Engineer: The target is the bacterial UPF0102 protein HY633_05535.

Target sequence: MDRAALGLLGERAAELHLRRRGWSVIGRRVRTRSGEIDLVAMDGGEVVFIEVKTRRGDAFGPPEESITFRKRQKMRRAAHEFLRGRDLPYRIDVIAVEIRGGTARIRHYKAAVGEG

Starting nanobody, numbered sequentially: QVQLQESGGGLVQAGGSLRLSCAASERIFDDDIMGWFRQGPGKEREFAAAITLIDGIPYYADSVKGRFTISRDNDKNTVYLQMNSLKPDDTAVYYCAALVLVSIDNDNDDLFKIYWGQGTQVTVSS

This is the structural model for those sequences.
């Protein structure tokens, strides 16, 4: 299965995961000067920026361990560009979508990208 | 247990059109995704198009954008793939697929089961 195709399915499955839990998805593939944000959502009053990582079920380790320092900085810059200077509470989550054995499993890692 | 039945495949000349249908054996819930994958000779199965049943938002592979249109009829538990401007490279077995929510194990985890149809052959001749 083509990895680009897996990514498209994964982002949609991630969105459905959030909506089922009462979150408002307010942005999809949001472009900023510092990069593209996969999903932007509201969890109550908090703005949540979401990186969706789709992988085959033979990958090891939590997905946030594969995010480099440089990528983390880009994600933070993109979040600030989206906020446009507003002082809103926010965080960055990672959603892993694992495709294995005729299933797709969604695992949501809240606040997986900290400020350091 | 969901069963998916494809129809509408066949032989068509380049530039022609076909419409594929995929009927699900039972109601697919609004939170589910249905779509089409294809496997050409000697190739891996690749994504072609998908649609989210609750809002009808379609997704396409770059190779089919502008030529293929996916749509849904939720009352009939059916999705359609209208394929226009067909090329020989579109020759493949086309599989219907459904991602069906099976469990919500906790606040952070969901599990979808992937159902596949048996496939329908599309052959595009020069």
């Amino acid at each position: 299965m083509d990895r680009a195709a897996l990514g498209l399915l994964g982002e949609r499955a991630a969105e459905l995961h959030l909506r089922r839990r009462g979150w408002s998805v307010i942005g999809r593939r949001v472009r900023t000067r510092s990069g593209e944000i996969d999903l932007v959502a509201m969890d109550g009053g908090e703005v949540v920026f979401i990186e969706v990582k789709t992988r085959r079920g033979d990958a090891f380790g939590p997905p946030e361990e594969s995010i480099t320092f440089r990528k983390r900085q880009k994600m933070r810059r993109a979040a600030h560009e989206f906020l446009r200077g507003r002082d809103l509470p926010y965080r960055i989550d990672v959603i892993a979508v694992e495709i294995r054995g005729g299933t797709a499993r969604i695992r949501h890692y809240k606040a997986a990208v900290g400020e350091g | 247990q969901v069963q998916l039945q494809e129809s509408g495949g066949g032989l068509v000349q380049a530039g022609g059109s076909l419409r594929l249908s995929c009927a699900a054996s039972e109601r697919i819930f609004d939170d589910d995704i249905m779509g089409w994958f294809r496997q050409g000779p000697g190739k891996e199965r690749e994504f072609a198009a998908a649609i989210t049943l609750i809002d009808g938002i379609p997704y396409y592979a770059d190779s089919v954008k502008g030529r293929f249109t996916i749509s849904r009829d939720n009352d009939k538990n059916t999705v359609y793939l209208q394929m226009n401007s067909l090329k020989p490279d579109d020759t493949a077995v086309y599989y219907c697929a459904a991602l069906v929510l099976v469990s919500i194990d906790n606040d952070n985890d969901d599990l979808f089961k992937i159902y596949w149809g048996q496939g329908t052959q599309v052959t595009v001749s020069s």

Analyst: Every structure and outcome here is a computed prediction about the interface, not a measurement.

Engineer: What does Asp110→Asn do in the binder's CDR3?

Analyst: Predicted affinity falls sharply. Asp110 forms salt bridges with the target's Arg20 and Arg21. Asn keeps the hydrogen bonds to target His17 and the Ile106 backbone, but offers only a neutral hydrogen bond to Arg21. The arginine pair probably needs a negative charge, so Asp stays.

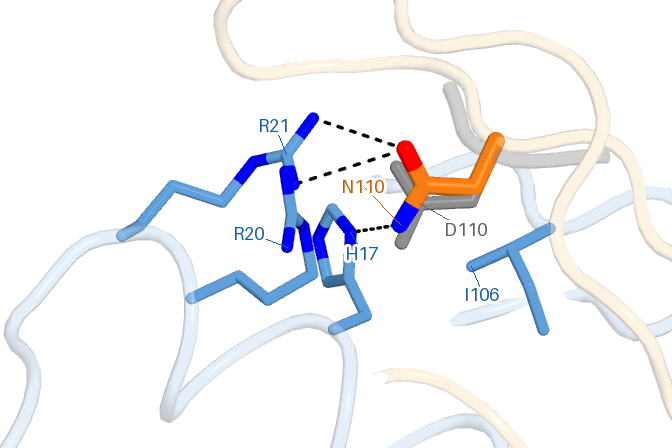
Asp110→Asn beside target His17, Arg20, Arg21 and Ile106, with the old side chain gray, the new one orange and target residues blue. Here and below, any dashes link polar atoms that lie close in one sampled model; the text counts only contacts that most of the models share.

Engineer: And Asn106→Asp, in the same loop?

Analyst: Predicted affinity holds level. Both residues reach target Arg21 through their backbone, and the added charge finds no partner. The baseline, our best design so far, is unchanged.

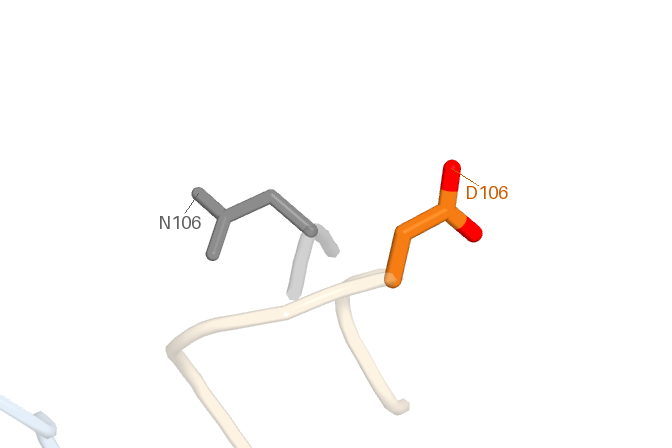
Asn106→Asp, with no target residue near enough to draw.

Engineer: How about Asp55→Gln in CDR2?

Analyst: It is predicted to bind about as well. The salt bridge to target Arg19 disappears and Gln makes no lasting contact, which suggests this charge pair matters less than Asp110's. The baseline keeps Asp.

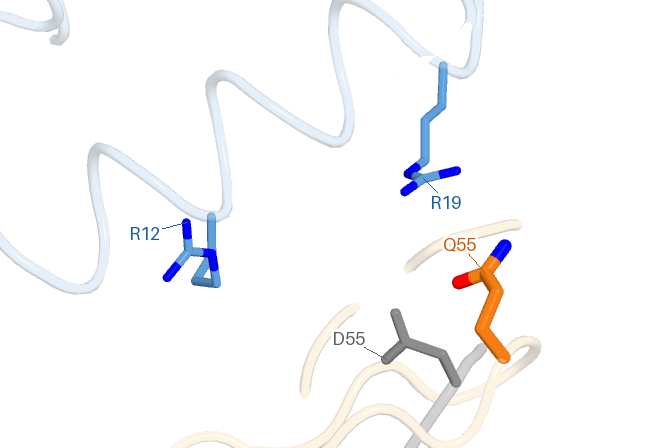
Asp55→Gln near target Arg12 and Arg19.

Engineer: What happens with Phe112→Tyr in CDR3?

Analyst: Predicted affinity rises. Phe lies against target Ala13 and Ile106, with its backbone bonded to Ala104. Tyr retains the Ile106 and Ala104 contacts and adds a hydrogen bond to target Arg20. The hydroxyl likely explains the gain, and Tyr112 enters the baseline.

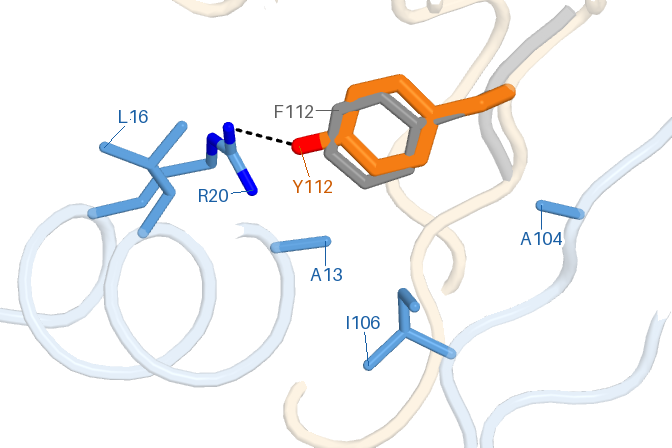
Phe112→Tyr among target Ala13, Leu16, Arg20, Ala104 and Ile106.

Engineer: Does Ile33→Leu in CDR1 make a difference?

Analyst: The substitution is computed to be neutral. Either isomer nestles against target Leu9, Arg12, Ala13 and Leu16, so this largely hydrophobic helix face seems indifferent to where the side chain branches. Ile remains.

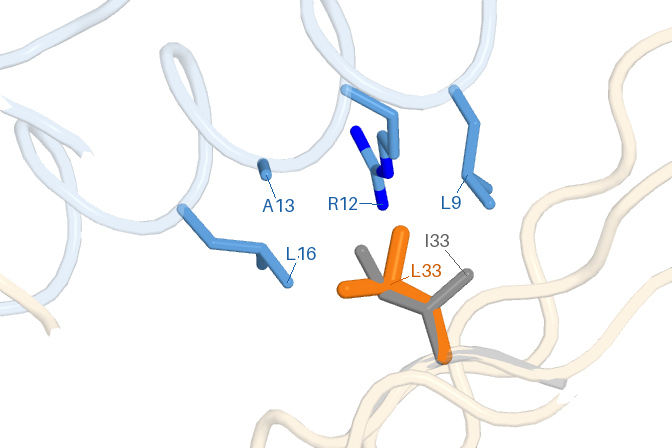
Ile33→Leu against target Leu9, Arg12, Ala13 and Leu16.

Engineer: What about Pro58→Lys + Asp109→Glu?

Analyst: The complex is predicted to be about equally stable. Position 58 in CDR2 has no persistent target contact with either residue. In CDR3, Glu109 keeps the backbone bond to target Arg21 and adds salt bridges to Arg105 and Arg107. The contacts don't explain why that brings no gain, and neither substitution is kept.

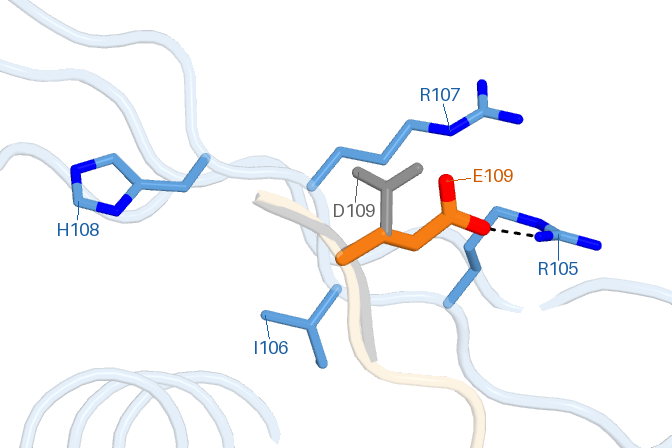
Asp109→Glu beside target Arg105, Ile106, Arg107 and His108.

Engineer: How does Leu101→Phe + Asp105→Leu fare?

Analyst: This CDR3 pair is predicted to stabilize the complex. Phe101 rests on target Arg20, as Leu did. Binder Asp105 had no stable contact, whereas Leu105 leans on the target's Arg105. Arginine's flat head and hydrocarbon stem can both accept nonpolar neighbors, so either substitution could contribute. Both join Tyr112 in the baseline.

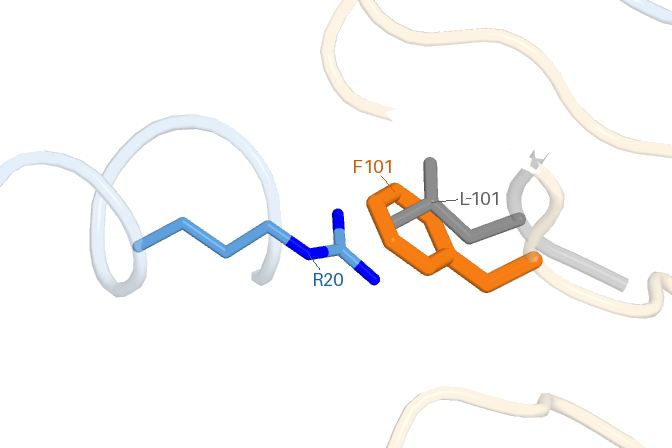
Leu101→Phe next to target Arg20.

Engineer: What comes of Tyr59→Gln + Asp110→Ser?

Analyst: That design is predicted to bind worse. In CDR2, Tyr59 touches target Arg12 and Arg29, while Gln reaches only Arg12. Ser110 hydrogen-bonds to target His17 and Arg21 but gives up both salt bridges. The Asn110 step makes the missing charge a likely cause, though Gln59 may share the cost. The baseline stands.

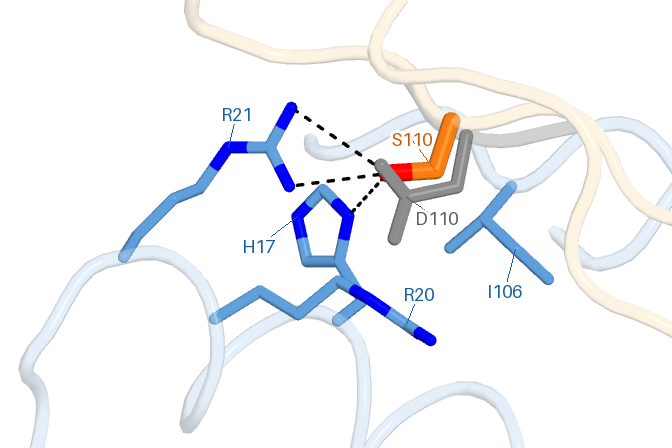
Asp110→Ser beside target His17, Arg20, Arg21 and Ile106.

Engineer: And Asp55→Thr + Leu105→Phe?

Analyst: Together they are computed to be unfavorable. Thr55 loses the salt bridge to target Arg19, and Phe105 contacts target Arg105 just as Leu does. Since Gln55 lost that bridge harmlessly, the bulkier ring at 105 may be responsible, but this step cannot separate the two. Neither is adopted.

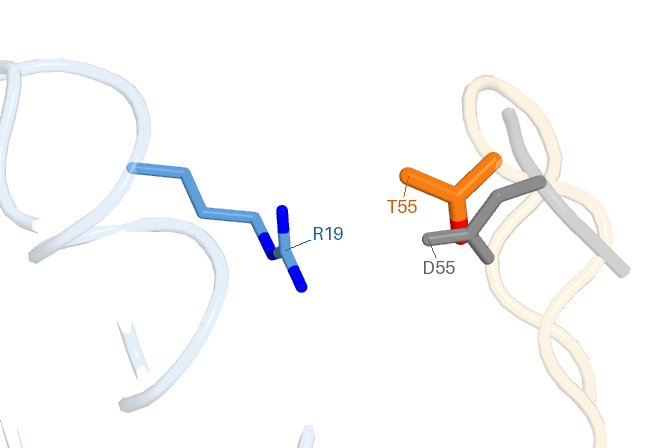
Asp55→Thr near target Arg19.

Engineer: What does Tyr59→Glu do?

Analyst: Predicted affinity is essentially unchanged. Glu still touches target Arg12, picks up Leu8, and replaces the ring's contact with Arg29 by a salt bridge. Charge pairing apparently makes up for the lost aromatic surface. Tyr stays.

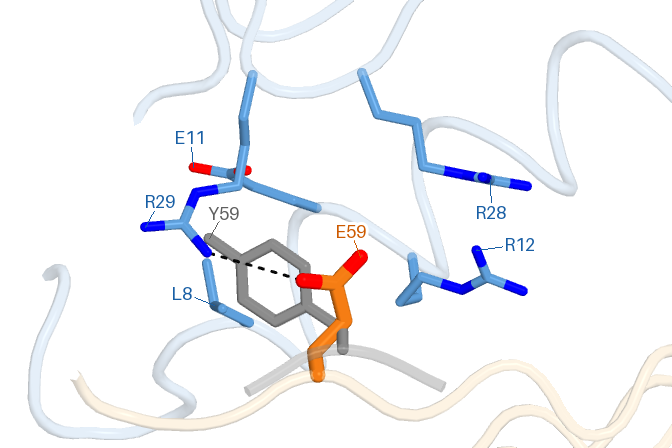
Tyr59→Glu among target Leu8, Glu11, Arg12, Arg28 and Arg29.

Engineer: How about Phe101→Tyr + Leu111→Val in CDR3?

Analyst: The pair is predicted to destabilize the complex. Tyr101 still lies on target Arg20, with no new hydrogen bond from its hydroxyl. Leu111 sits against target Arg105, but the shorter Val only grazes that residue and Ala104. Lost reach is a plausible cause, though Val is not tested alone. Both are dropped.

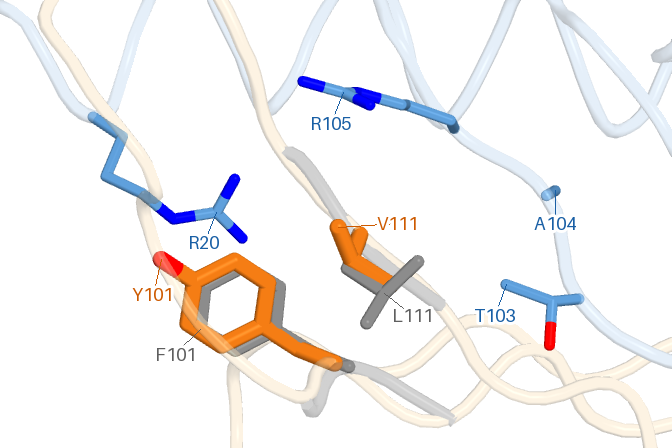
Phe101→Tyr + Leu111→Val with target Arg20, Thr103, Ala104 and Arg105.

Engineer: What is the effect of Tyr112→Glu?

Analyst: It is predicted to bind far worse. Glu turns the hydrogen bond with target Arg20 into a salt bridge and keeps the Ala104 and Ile106 contacts. However, it loses target Ala13, which Tyr touches in the current baseline. With Phe and Tyr both faring better, the site seems to need a ring filling the space between helix and strand more than it needs a charge. Tyr is retained.

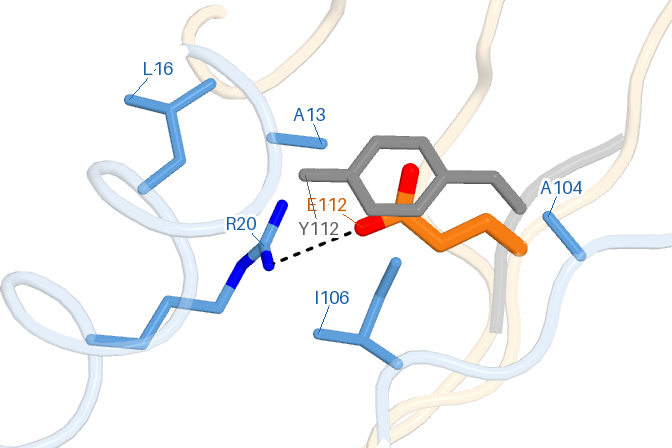
Tyr112→Glu among target Ala13, Leu16, Arg20, Ala104 and Ile106.

Engineer: And Tyr59→Arg + Ile114→Glu?

Analyst: Predicted affinity falls. Arg59 brings a positive charge close to target Arg12 and Arg28. In CDR3, Glu114 keeps the backbone bond to target Gly102 and gains a salt bridge to Arg56, but abandons Ile's packing against Leu6, Thr103 and Ala104. Repulsion, lost packing or both could be the reason. The baseline carries on.

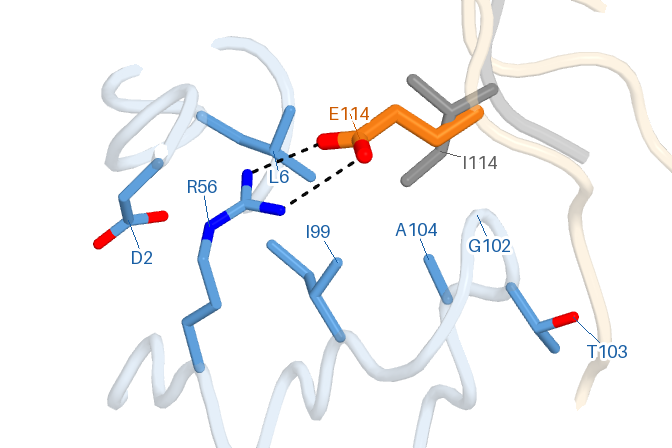
Ile114→Glu near target Asp2, Leu6, Arg56, Gly102, Thr103 and Ala104.

Engineer: What does Asp109→Glu do by itself?

Analyst: It is computed to make no real difference. In this baseline, Asp109 already forms salt bridges with target Arg105 and Arg107. Glu keeps the one to Arg107 and the backbone bond to Arg21. Either acid appears adequate, and Asp stays.

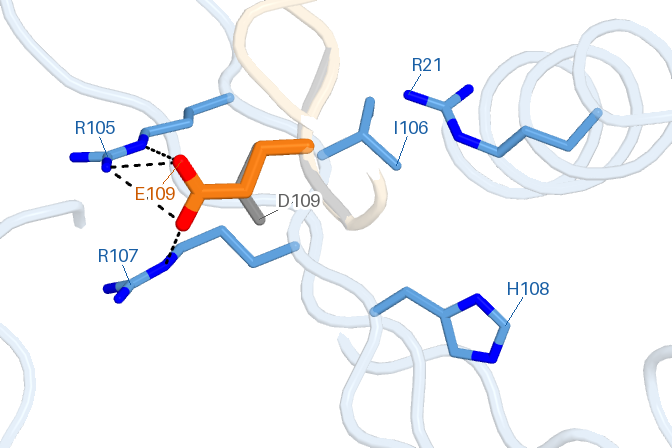
Asp109→Glu beside target Arg21, Arg105, Ile106, Arg107 and His108.

Engineer: What happens with Ile33→Phe + Thr52→Ser?

Analyst: The combination is computed to be unfavorable. Phe33 holds on to target Arg12 but loses Leu9, Ala13 and Leu16, perhaps because a rigid ring fits this surface poorly. In CDR2, Thr52 hydrogen-bonds to target Arg12 and touches Leu16, while Ser sustains neither contact. Both thin the coverage of the helix, and neither goes forward.

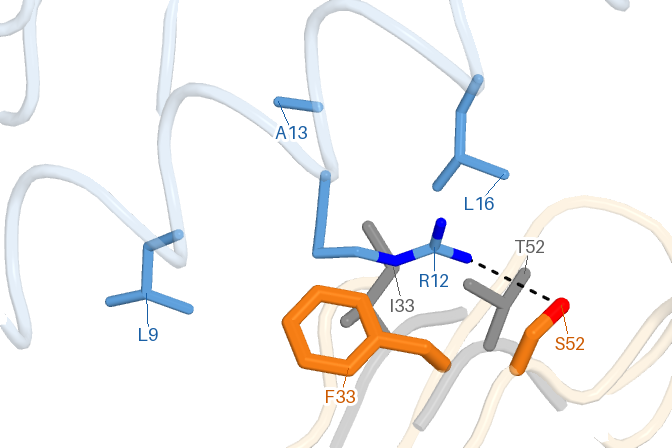
Ile33→Phe + Thr52→Ser facing target Leu9, Arg12, Ala13 and Leu16.

Engineer: And Ile57→Leu + Phe101→Pro?

Analyst: Predicted affinity falls steeply. Ile57 in CDR2 rests against target Arg12, whereas Leu merely brushes Arg12, Glu15 and Arg28. Pro101 still contacts target Arg20, but binder Asp31 loses its backbone bond to that residue. Proline may distort CDR3, although the contacts alone don't account for so large a drop or show which substitution causes it. Both are set aside.

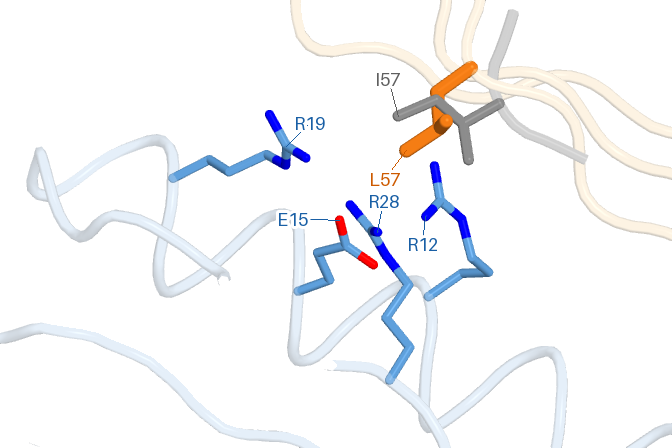
Ile57→Leu near target Arg12, Glu15, Arg19 and Arg28.

Engineer: Which design comes out best overall?

Analyst: The one carrying Leu101→Phe + Asp105→Leu + Phe112→Tyr. It is predicted to bind far better than the starting nanobody, with a confidently modelled interface.

Final sequence: QVQLQESGGGLVQAGGSLRLSCAASERIFDDDIMGWFRQGPGKEREFAAAITLIDGIPYYADSVKGRFTISRDNDKNTVYLQMNSLKPDDTAVYYCAALVFVSILNDNDDLYKIYWGQGTQVTVSS

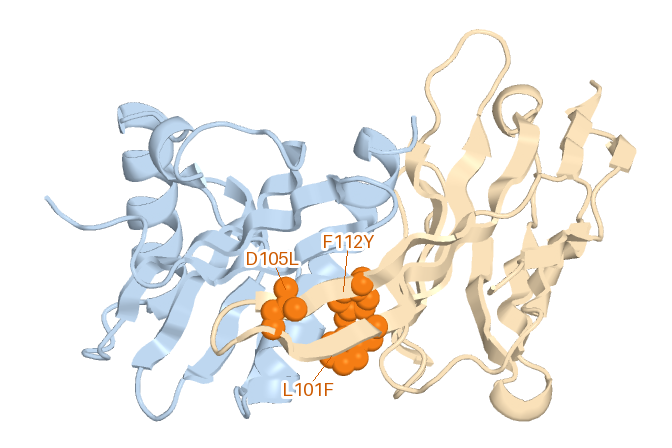
The final complex, with the target pale blue, the binder pale orange and the side chains that differ from the start as orange spheres.

Engineer: So what does this target want from a binder?

Analyst: The predictions favor a CDR3 that pairs backbone to backbone with target Gly102, Ala104, Ile106 and His108 while surrounding Arg20. The clearest side-chain needs are a negative charge at binder position 110, facing target Arg20 and Arg21, and an aromatic ring at 112, preferably Tyr. Phe101 and Leu105 are favored as a pair.

On the target's helix, the models favor Ile or Leu at binder position 33, flanked by Thr52, Ile57 and the framework's Phe37 and Phe47. Binder Leu111 and Ile114 pack along the target strand and look worth keeping, though the evidence comes from paired substitutions. Other binder positions are more forgiving: 55 accepts Gln, 59 and 109 accept Glu, and 106 accepts Asp.

The predictions argue against neutralizing Asp110 or trading the ring at 112 for an acid. Less certainly, they disfavor Pro101, Phe33 and a positive charge at 59. Although the target surface is rich in arginine, a new salt bridge is no guarantee of better predicted binding, especially when it costs packing.